# Side-chain replacements in a minibinder for 6-carboxy-5,6,7,8-tetrahydropterin synthase

The target, bacterial 6-carboxy-5,6,7,8-tetrahydropterin synthase: MQELIITKIFSFGAAHNLDSYHGKCENLHGHNYRLEVSVKGVPDNEGMVIDYKVLKEIINKTVIEKLDHKYLNEVLDFSPTSENLLIWMKEKLENKLNSENYKLYKLVLWETESNKASIYV

The starting binder, 66 residues long: GRYFTPEEFIRELTDFVVRMQEYYERNGKNSVSEILEDFANYLGMPYEEVREHFEDFMRDYRERRR

In silico complex, binder last:
């Protein structure tokens, strides 16, 4: 059976700081994040690996609504580097995007137009 | 001056710095004081009022993180 990878792209805007001192905000960064979510699997009886509407709903509810328009240091209990965001996203999504015919495969997070981080699941 | 809850303030500031991302990156600027001065100008508010809102938010945030 032919395996395919499908990818849907999401955007969110958020701010953070990465100061070495806890509880102090000396520097403030705003990012227009772009998140690529890749799911690997075999098409079902309707010819889809996963319905894009279903994928959209899962990602919006699990990730985007929690992060969009947020000061990340307030809403997350870890330092909000792109790397840590990806680890967190994998943990939140892995079991939600796991079916008999598909699994979460890869996440890519762009914090600028030229800087990205990636995690394989 | 304008009245903000802490939640409204941080959301508006977040949206502002996200919008200004390219400008701040290009100019190498990320200082809270410089950004709050720009934000105050954007809002049409005195810097001291905007700074007070920021300090109130940070105080509340730190208390939640204890």
């Amino acid at each position: 059976m032919q395996e395919l990878i499908i990818t849907k792209i999401f955007s969110f805007g958020a701010a953070h700081n990465l100061d070495s001192y806890h509880g102090k905000c000396e520097n403030l960064h705003g990012h227009n994040y772009r998140l690529e979510v890749s799911v690997k699997g075999v098409p079902d009886n309707e010819g889809m690996v996963i319905d894009y509407k279903v994928l959209k709903e899962i990602i919006n509810k699990t990730v985007i609504e929690k992060l969009d328009h947020k000061y990340l240091n307030e809403v997350l209990d870890f330092s909000p580097t792109s790397e840590n965001l990806l680890i967190w996203m994998k943990e939140k999504l892995e079991n939600k995007l796991n079916s008999e015919n598909y699994k979460l495969y890869k996440l890519v997070l762009w914090e600028t137009e030229s800087n990205k981080a990636s995690i394989y699941v | 001056g304008r009245y903000f809850t802490p939640e409204e303030f941080i959301r508006e500031l977040t949206d502002f710095v996200v919008r200004m991302q390219e400008y701040y990156e290009r100019n190498g600027k990320n200082s809270v004081s410089e950004i709050l001065e720009d934000f105050a100008n954007y809002l049409g508010m005195p810097y001291e009022e905007v700074r007070e809102h920021f300090e109130d938010f940070m105080r509340d945030y730190r208390e939640r993180r204890r």

The binder's first helix lies across target strand residues Gly13 to Ala15 and Gly30 to Asn32, and reaches target His69 to Tyr71. The loop after it and the second helix meet target Cys25 to His29, while the third helix extends to target Asn73, Glu74 and Leu76.

All structures and binding outcomes here come from computer prediction, not from experiment. Each mutant is built on the running best and compared with it.

## Asn30Phe

In which direction does Asn30Phe push predicted binding?

Upward. In the binder's loop, both Asn30 and Phe30 rest against target Asn27 and His29 and form a backbone hydrogen bond with target Leu28. The partners are the same, so the benefit may come from an aromatic ring covering them better than a small amide does. Phe30 joins the running best.

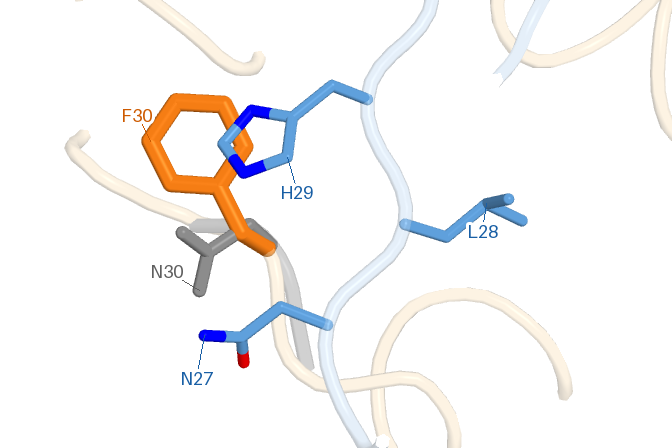
Asn30Phe beside target Asn27, Leu28 and His29, with the old side chain gray, the new one orange and target residues blue. These views use one predicted model apiece and draw its polar contacts as dashes; only those that persist from model to model count as bonds in the text.

## Asp15Gln and Arg64Val

Would Asp15Gln with Arg64Val strengthen the binder's grip?

No, the predicted grip is much weaker. Binder Asp15 hydrogen-bonds to target His69, whereas Gln15 only leans on it. In the third helix, Val64 cannot reproduce the salt bridge from Arg64 to target Glu74. The first helix also loses packing against target Ala14 and Gly30. Either replacement could be responsible, and neither is kept.

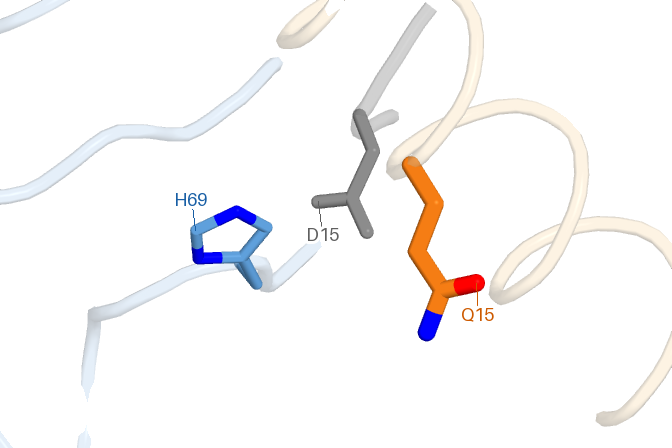
Asp15Gln beside target His69.

## Arg65Gln

Gain, loss or no change from Arg65Gln?

A predicted loss. Near the binder's end, Arg65 hydrogen-bonds to the backbone of target Asn73 and Leu76, while Gln65 finds no lasting partner. Arginine's reach and its several hydrogen-bond donors probably suit these backbone carbonyls. Arg65 stays.

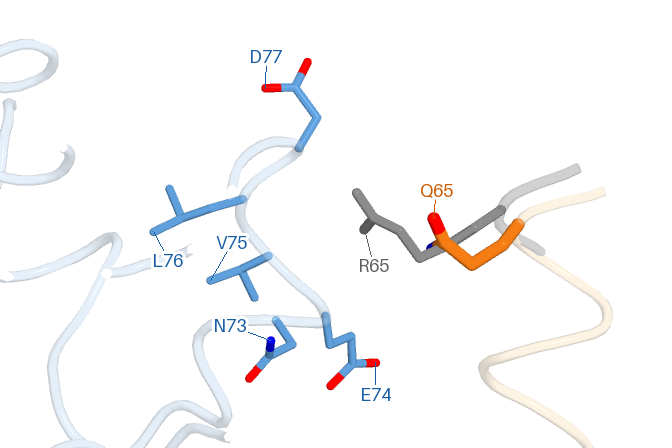
Arg65Gln beside target Asn73 to Asp77.

## Asp15Asn, Val17Ile and Glu22Arg

Do Asp15Asn, Val17Ile and Glu22Arg make this a weaker binder?

Yes, far weaker in the prediction. In the running best's first helix, Asp15 bonds to target His69, Val17 sits against target Leu28 and Gly30, and Glu22 lies near the like-charged target Glu113. Reversing that charge could in principle ease repulsion, but the mutant cannot be placed reliably on the target, so there are no new contacts to interpret. All three are dropped.

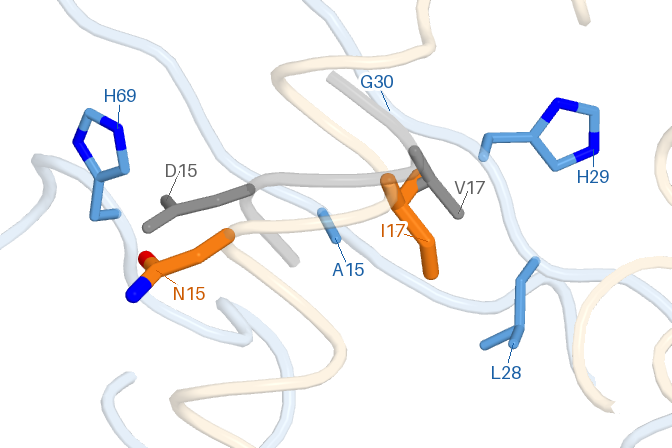
Val17Ile and Asp15Asn near target Ala15, Leu28, His29, Gly30 and His69.

## Ile10Met, Asp15Glu and Glu25Ile

What would you expect Ile10Met, Asp15Glu and Glu25Ile to do to binding, if anything?

They probably weaken it greatly. Beforehand, binder Ile10 rests on target Tyr71, binder Asp15 bonds to target His69, and binder Glu25 grazes target His31 and Thr112. Afterward, the binder's position is too uncertain to read. Keeping a negative charge at position 15 is not enough in this company, and the running best stands.

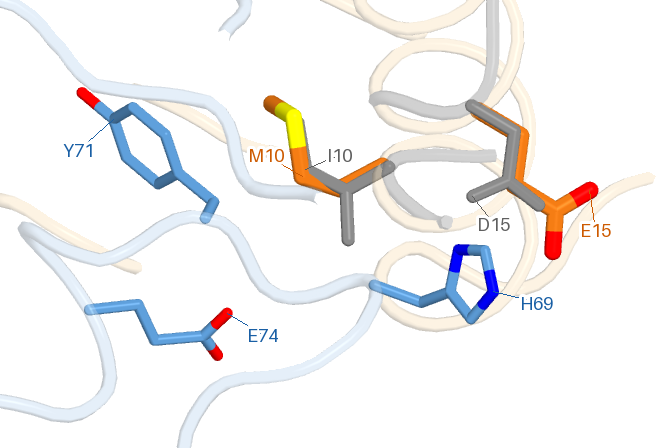
Ile10Met and Asp15Glu near target His69, Tyr71 and Glu74.

## Arg11Met and Arg65Ile

With Arg11Met and Arg65Ile, is binding tightened or loosened?

Much loosened, going by the prediction. Binder Arg11 lies against target His69, which Met11 only brushes. Ile65 has no side-chain donors for the backbone of target Asn73 and Leu76 and loses contact, as glutamine did. Binder Val18 and Gln21 also give up contacts around target His31, so the disturbance seems to spread. Both arginines stay.

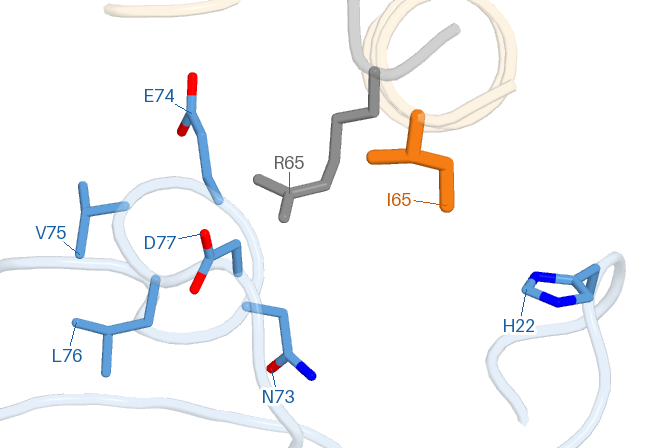
Arg65Ile near target His22 and Asn73 to Asp77.

## Arg11Lys, Gln21Leu and Val32Lys

Which way do Arg11Lys, Gln21Leu and Val32Lys push predicted binding?

Sharply downward, with no dependable placement for the mutant. Binder Arg11 normally meets target His69, and binder Val32 nestles against target Glu26 and Asn27. Binder Gln21 hydrogen-bonds to target His31, Asn32 and Glu111, which a leucine side chain cannot do. That is one plausible cost, but the effects cannot be separated. None is kept.

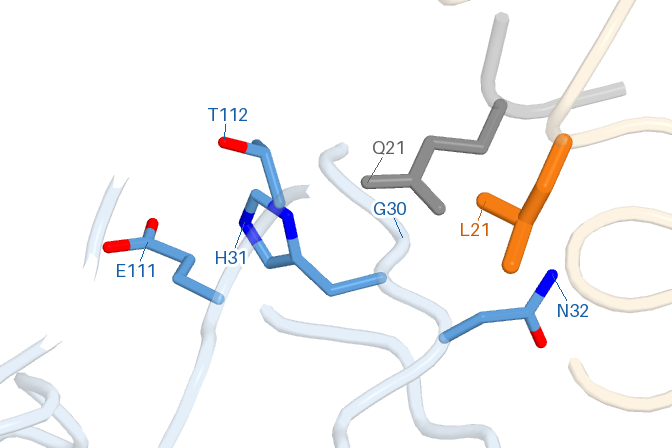
Gln21Leu beside target Gly30, His31, Asn32, Glu111 and Thr112.

## Ser31Arg, Ile35Ala and Met58Gln

Would Ser31Arg, Ile35Ala and Met58Gln strengthen the grip?

No, they are predicted to weaken it severely, leaving the arrangement of the complex in doubt. In the running best, binder Ser31 skims target Glu26 and Asn27, and binder Met58 skims target Tyr71. Binder Ile35, in the second helix, presses on target Leu28, so shrinking it to alanine may strip away useful hydrophobic cover. The set is discarded.

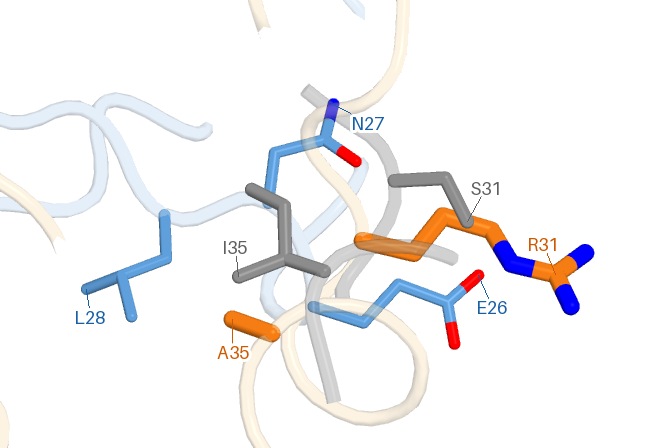
Ser31Arg and Ile35Ala near target Glu26, Asn27 and Leu28.

## Ser31Lys and Arg62Leu

Gain, loss or no change from Ser31Lys with Arg62Leu?

A predicted gain. In the binder's loop, Lys31 touches target Glu26 and Asn27 as lightly as serine did. In the third helix, Arg62 has no stable partner in the running best, whereas Leu62 settles against target Gly23. Binder Arg64 loses its packing on target Glu74. The leucine contact may help, as may a positive charge near target Glu26, but neither is tested alone. Both are carried forward.

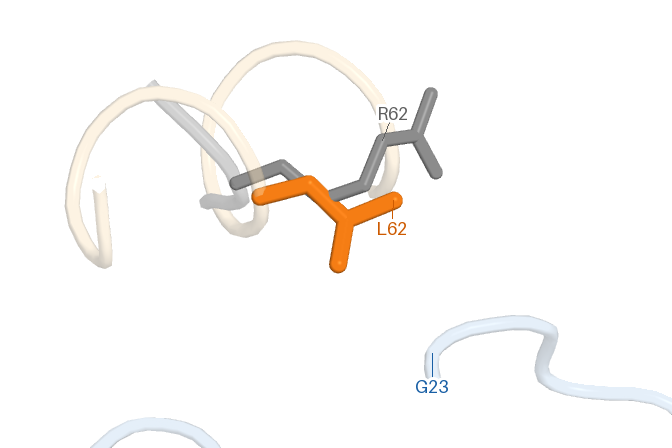
Arg62Leu beside target Gly23.

## Thr14Asn, Val17Leu and Val18Tyr

Do Thr14Asn, Val17Leu and Val18Tyr make this a weaker binder?

Yes, predicted binding is far weaker. The original side chains form the first helix's central face: Thr14 meets target Ala14, Ala15, His69 and Lys70, Val17 meets target Leu28 and Gly30, and Val18 covers target Gly13, Ala14, Gly30 and His31.

The mutant docks elsewhere. Binder Asn14 bonds to the backbone of target Glu3 and Ile5, binder Leu17 grazes the same region, and binder Tyr18 bonds to target Glu36. The original, glycine-rich surface may leave too little room for larger side chains. None is kept.

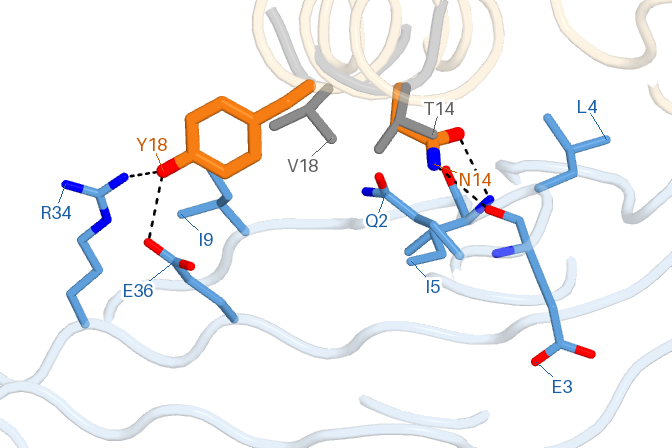
Val18Tyr and Thr14Asn, with the old binder overlaid on the mutant, near target Gln2 to Ile5, Ile9, Arg34 and Glu36.

## Thr14Val, Gln21Ser and Glu52Arg

What would you expect from Thr14Val, Gln21Ser and Glu52Arg?

Probably stronger binding. Binder Val14 keeps threonine's partners and adds target Tyr71. Exchanging a hydroxyl for a methyl preserves the shape and plausibly suits this partly nonpolar patch. Binder Ser21 retains only the bond to target Asn32 from glutamine's network, and binder Val17 and Val18 lose contact with target Gly30. Position 52, in the third helix, has no regular target contact either way. The credit cannot be divided, and all three enter the running best.

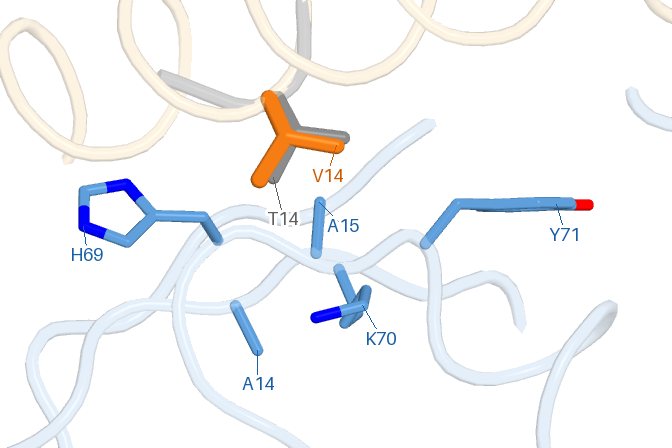
Thr14Val among target Ala14, Ala15, His69, Lys70 and Tyr71.

## Phe30Ile, Phe57Leu and Tyr61Trp

With Phe30Ile, Phe57Leu and Tyr61Trp, is binding tightened or loosened?

Greatly loosened, by the look of the prediction. Binder Ile30 keeps the loop's contacts. In the third helix, Leu57 holds target Tyr71 but loses target Glu74. Binder Trp61 gives up both of those, touching target Cys25 and bonding to the backbone of target Asn73. Some packing appears elsewhere, but the salt bridge from binder Arg64 and the backbone bond from binder Val18 disappear. The altered shapes may unsettle the wider fit, and the original aromatics stay.

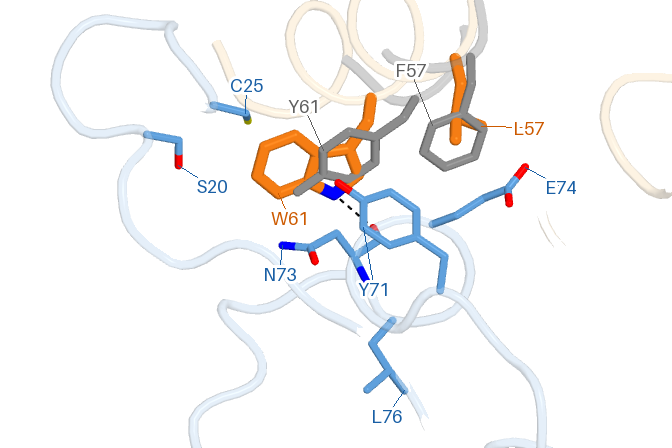
Tyr61Trp and Phe57Leu, with the old binder overlaid on the mutant, near target Ser20, Cys25, Tyr71, Asn73, Glu74 and Leu76.

## Arg51Glu

In which direction does Arg51Glu push predicted binding?

Nowhere; it stays about level. Neither side chain at this third-helix position engages the target, which probably explains why reversing the charge matters so little. Arg51 stays.

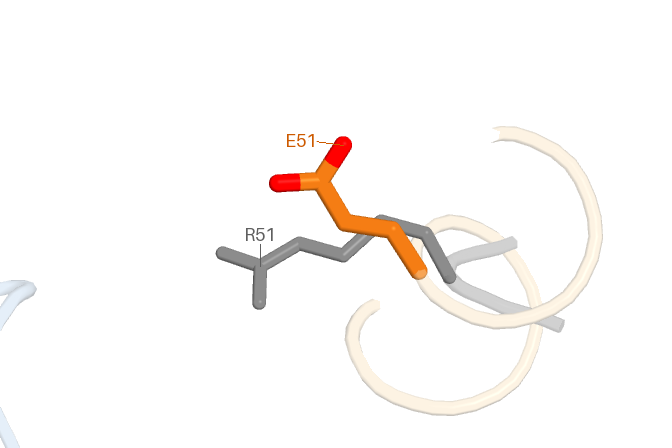
Arg51Glu, with no target residue close enough to draw.

## Glu7Arg

Would Glu7Arg strengthen the grip?

No, predicted binding stays roughly where it was. In the first helix, Glu7 has no lasting partner, while Arg7 forms a salt bridge with target Glu74. Binder Met58 also gains contact with target Tyr71. The new contacts do not account for the flat result, although exposed salt bridges often add little because water competes for both charges. The replacement is not kept.

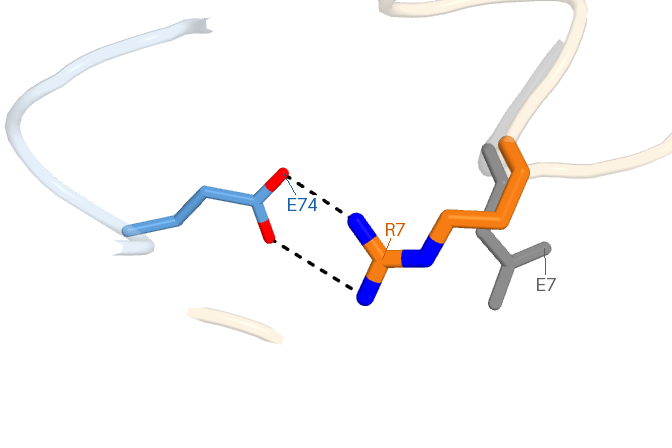
Glu7Arg beside target Glu74.

## Phe30Leu and Phe57His

Gain, loss or no change from Phe30Leu with Phe57His?

A large predicted loss. Binder Leu30 preserves the contacts with target Asn27, Leu28 and His29. Binder His57 trades packing on target Tyr71 and Glu74 for a hydrogen bond to the glutamate, perhaps a poor exchange for a broad nonpolar face. As before, positions 30 and 57 change together, so either may matter. Both phenylalanines remain.

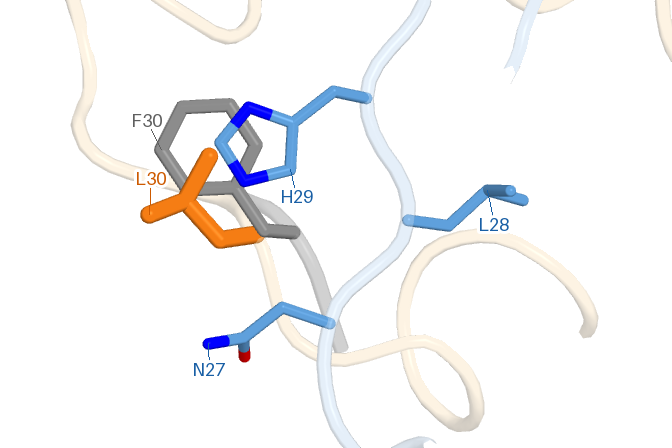
Phe30Leu beside target Asn27, Leu28 and His29.

## Arg11Lys and Glu25Asp

Do Arg11Lys and Glu25Asp make this a weaker binder?

Yes, it is predicted to be weaker. Binder Lys11 lacks arginine's contact with target His69, and binder Asp15 stops packing there too. Binder Asp25 grazes target Thr112 just as glutamate did. Since the charges are preserved, arginine's flat guanidinium group may be what suits the histidine, though position 11 is not tested alone. The pair is dropped.

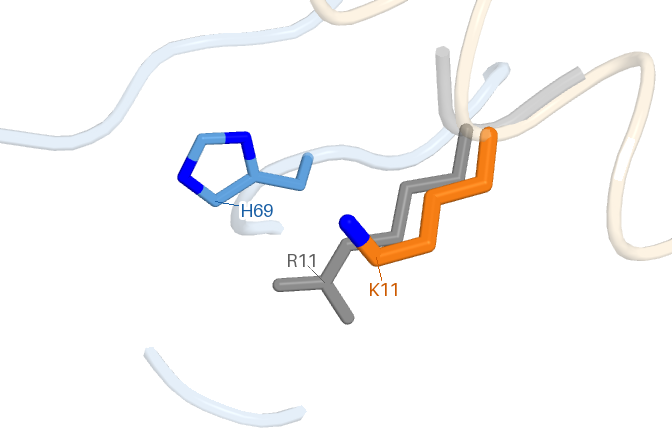
Arg11Lys beside target His69.

## Leu13Met, Asp15Glu and Arg64Val

What would you expect Leu13Met, Asp15Glu and Arg64Val to do to binding?

They probably weaken it a great deal. Binder Met13 rests on target Leu28 as leucine did, but the longer Glu15 loses the hydrogen bond to target His69, and Val64 forfeits the salt bridge to target Glu74. Binder Arg65 also loses its bond to target Asn73, and binder Arg11 comes near the like-charged target Lys70. New packing of binder Ser21 on target Gly30 apparently cannot compensate. The running best is unchanged.

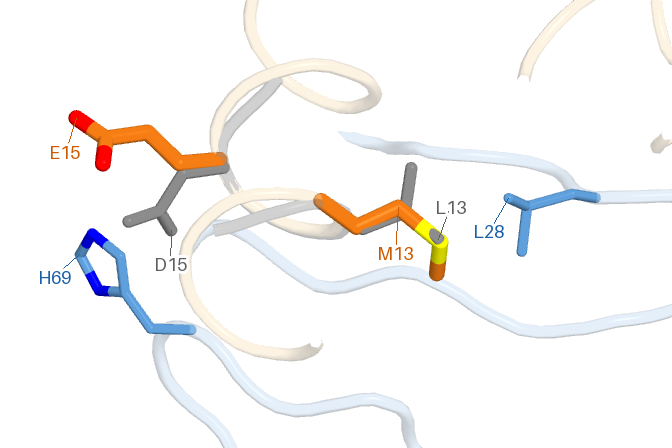
Asp15Glu and Leu13Met near target His69 and Leu28.

## The best design

The best design carries Thr14Val, Gln21Ser, Asn30Phe, Ser31Lys, Glu52Arg and Arg62Leu. It is predicted to bind far better than the start, with a confidently modelled interface.

Its sequence: GRYFTPEEFIRELVDFVVRMSEYYERNGKFKVSEILEDFANYLGMPYEEVRRHFEDFMRDYLERRR

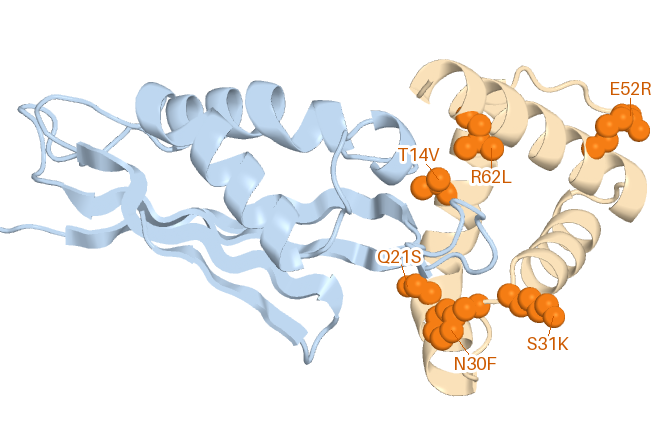
The final complex, with the target pale blue, the binder pale orange and side chains that differ from the start as orange spheres.

## What this target wants from a binder

The predictions favor a first helix with compact nonpolar side chains at binder positions 14, 17 and 18, flanked by Ile10 on target Tyr71 and by Leu13 and Ile35 on target Leu28. A small polar residue at binder position 21 can still bond to target Asn32. Target His69 appears best served by binder Arg11 and Asp15. Every mutant altering either fares worse, though always alongside other replacements.

In the binder's loop, phenylalanine is favored over asparagine at position 30, the one improvement traced to a single replacement. Its backbone and that of binder Val32 bond to target Leu28 and Glu26, respectively. In the third helix, the predictions favor aromatic Phe57 and Tyr61 against target Tyr71 and Glu74, Arg64 for the salt bridge, and Arg65 for the backbone of target Asn73 and Leu76.

They argue against enlarging the first helix's central face, removing the arginines at binder positions 64 and 65, or assuming that similar residues are interchangeable around target His69. Charge reversals at binder positions 7 and 51 bring no predicted benefit, even where a new salt bridge forms.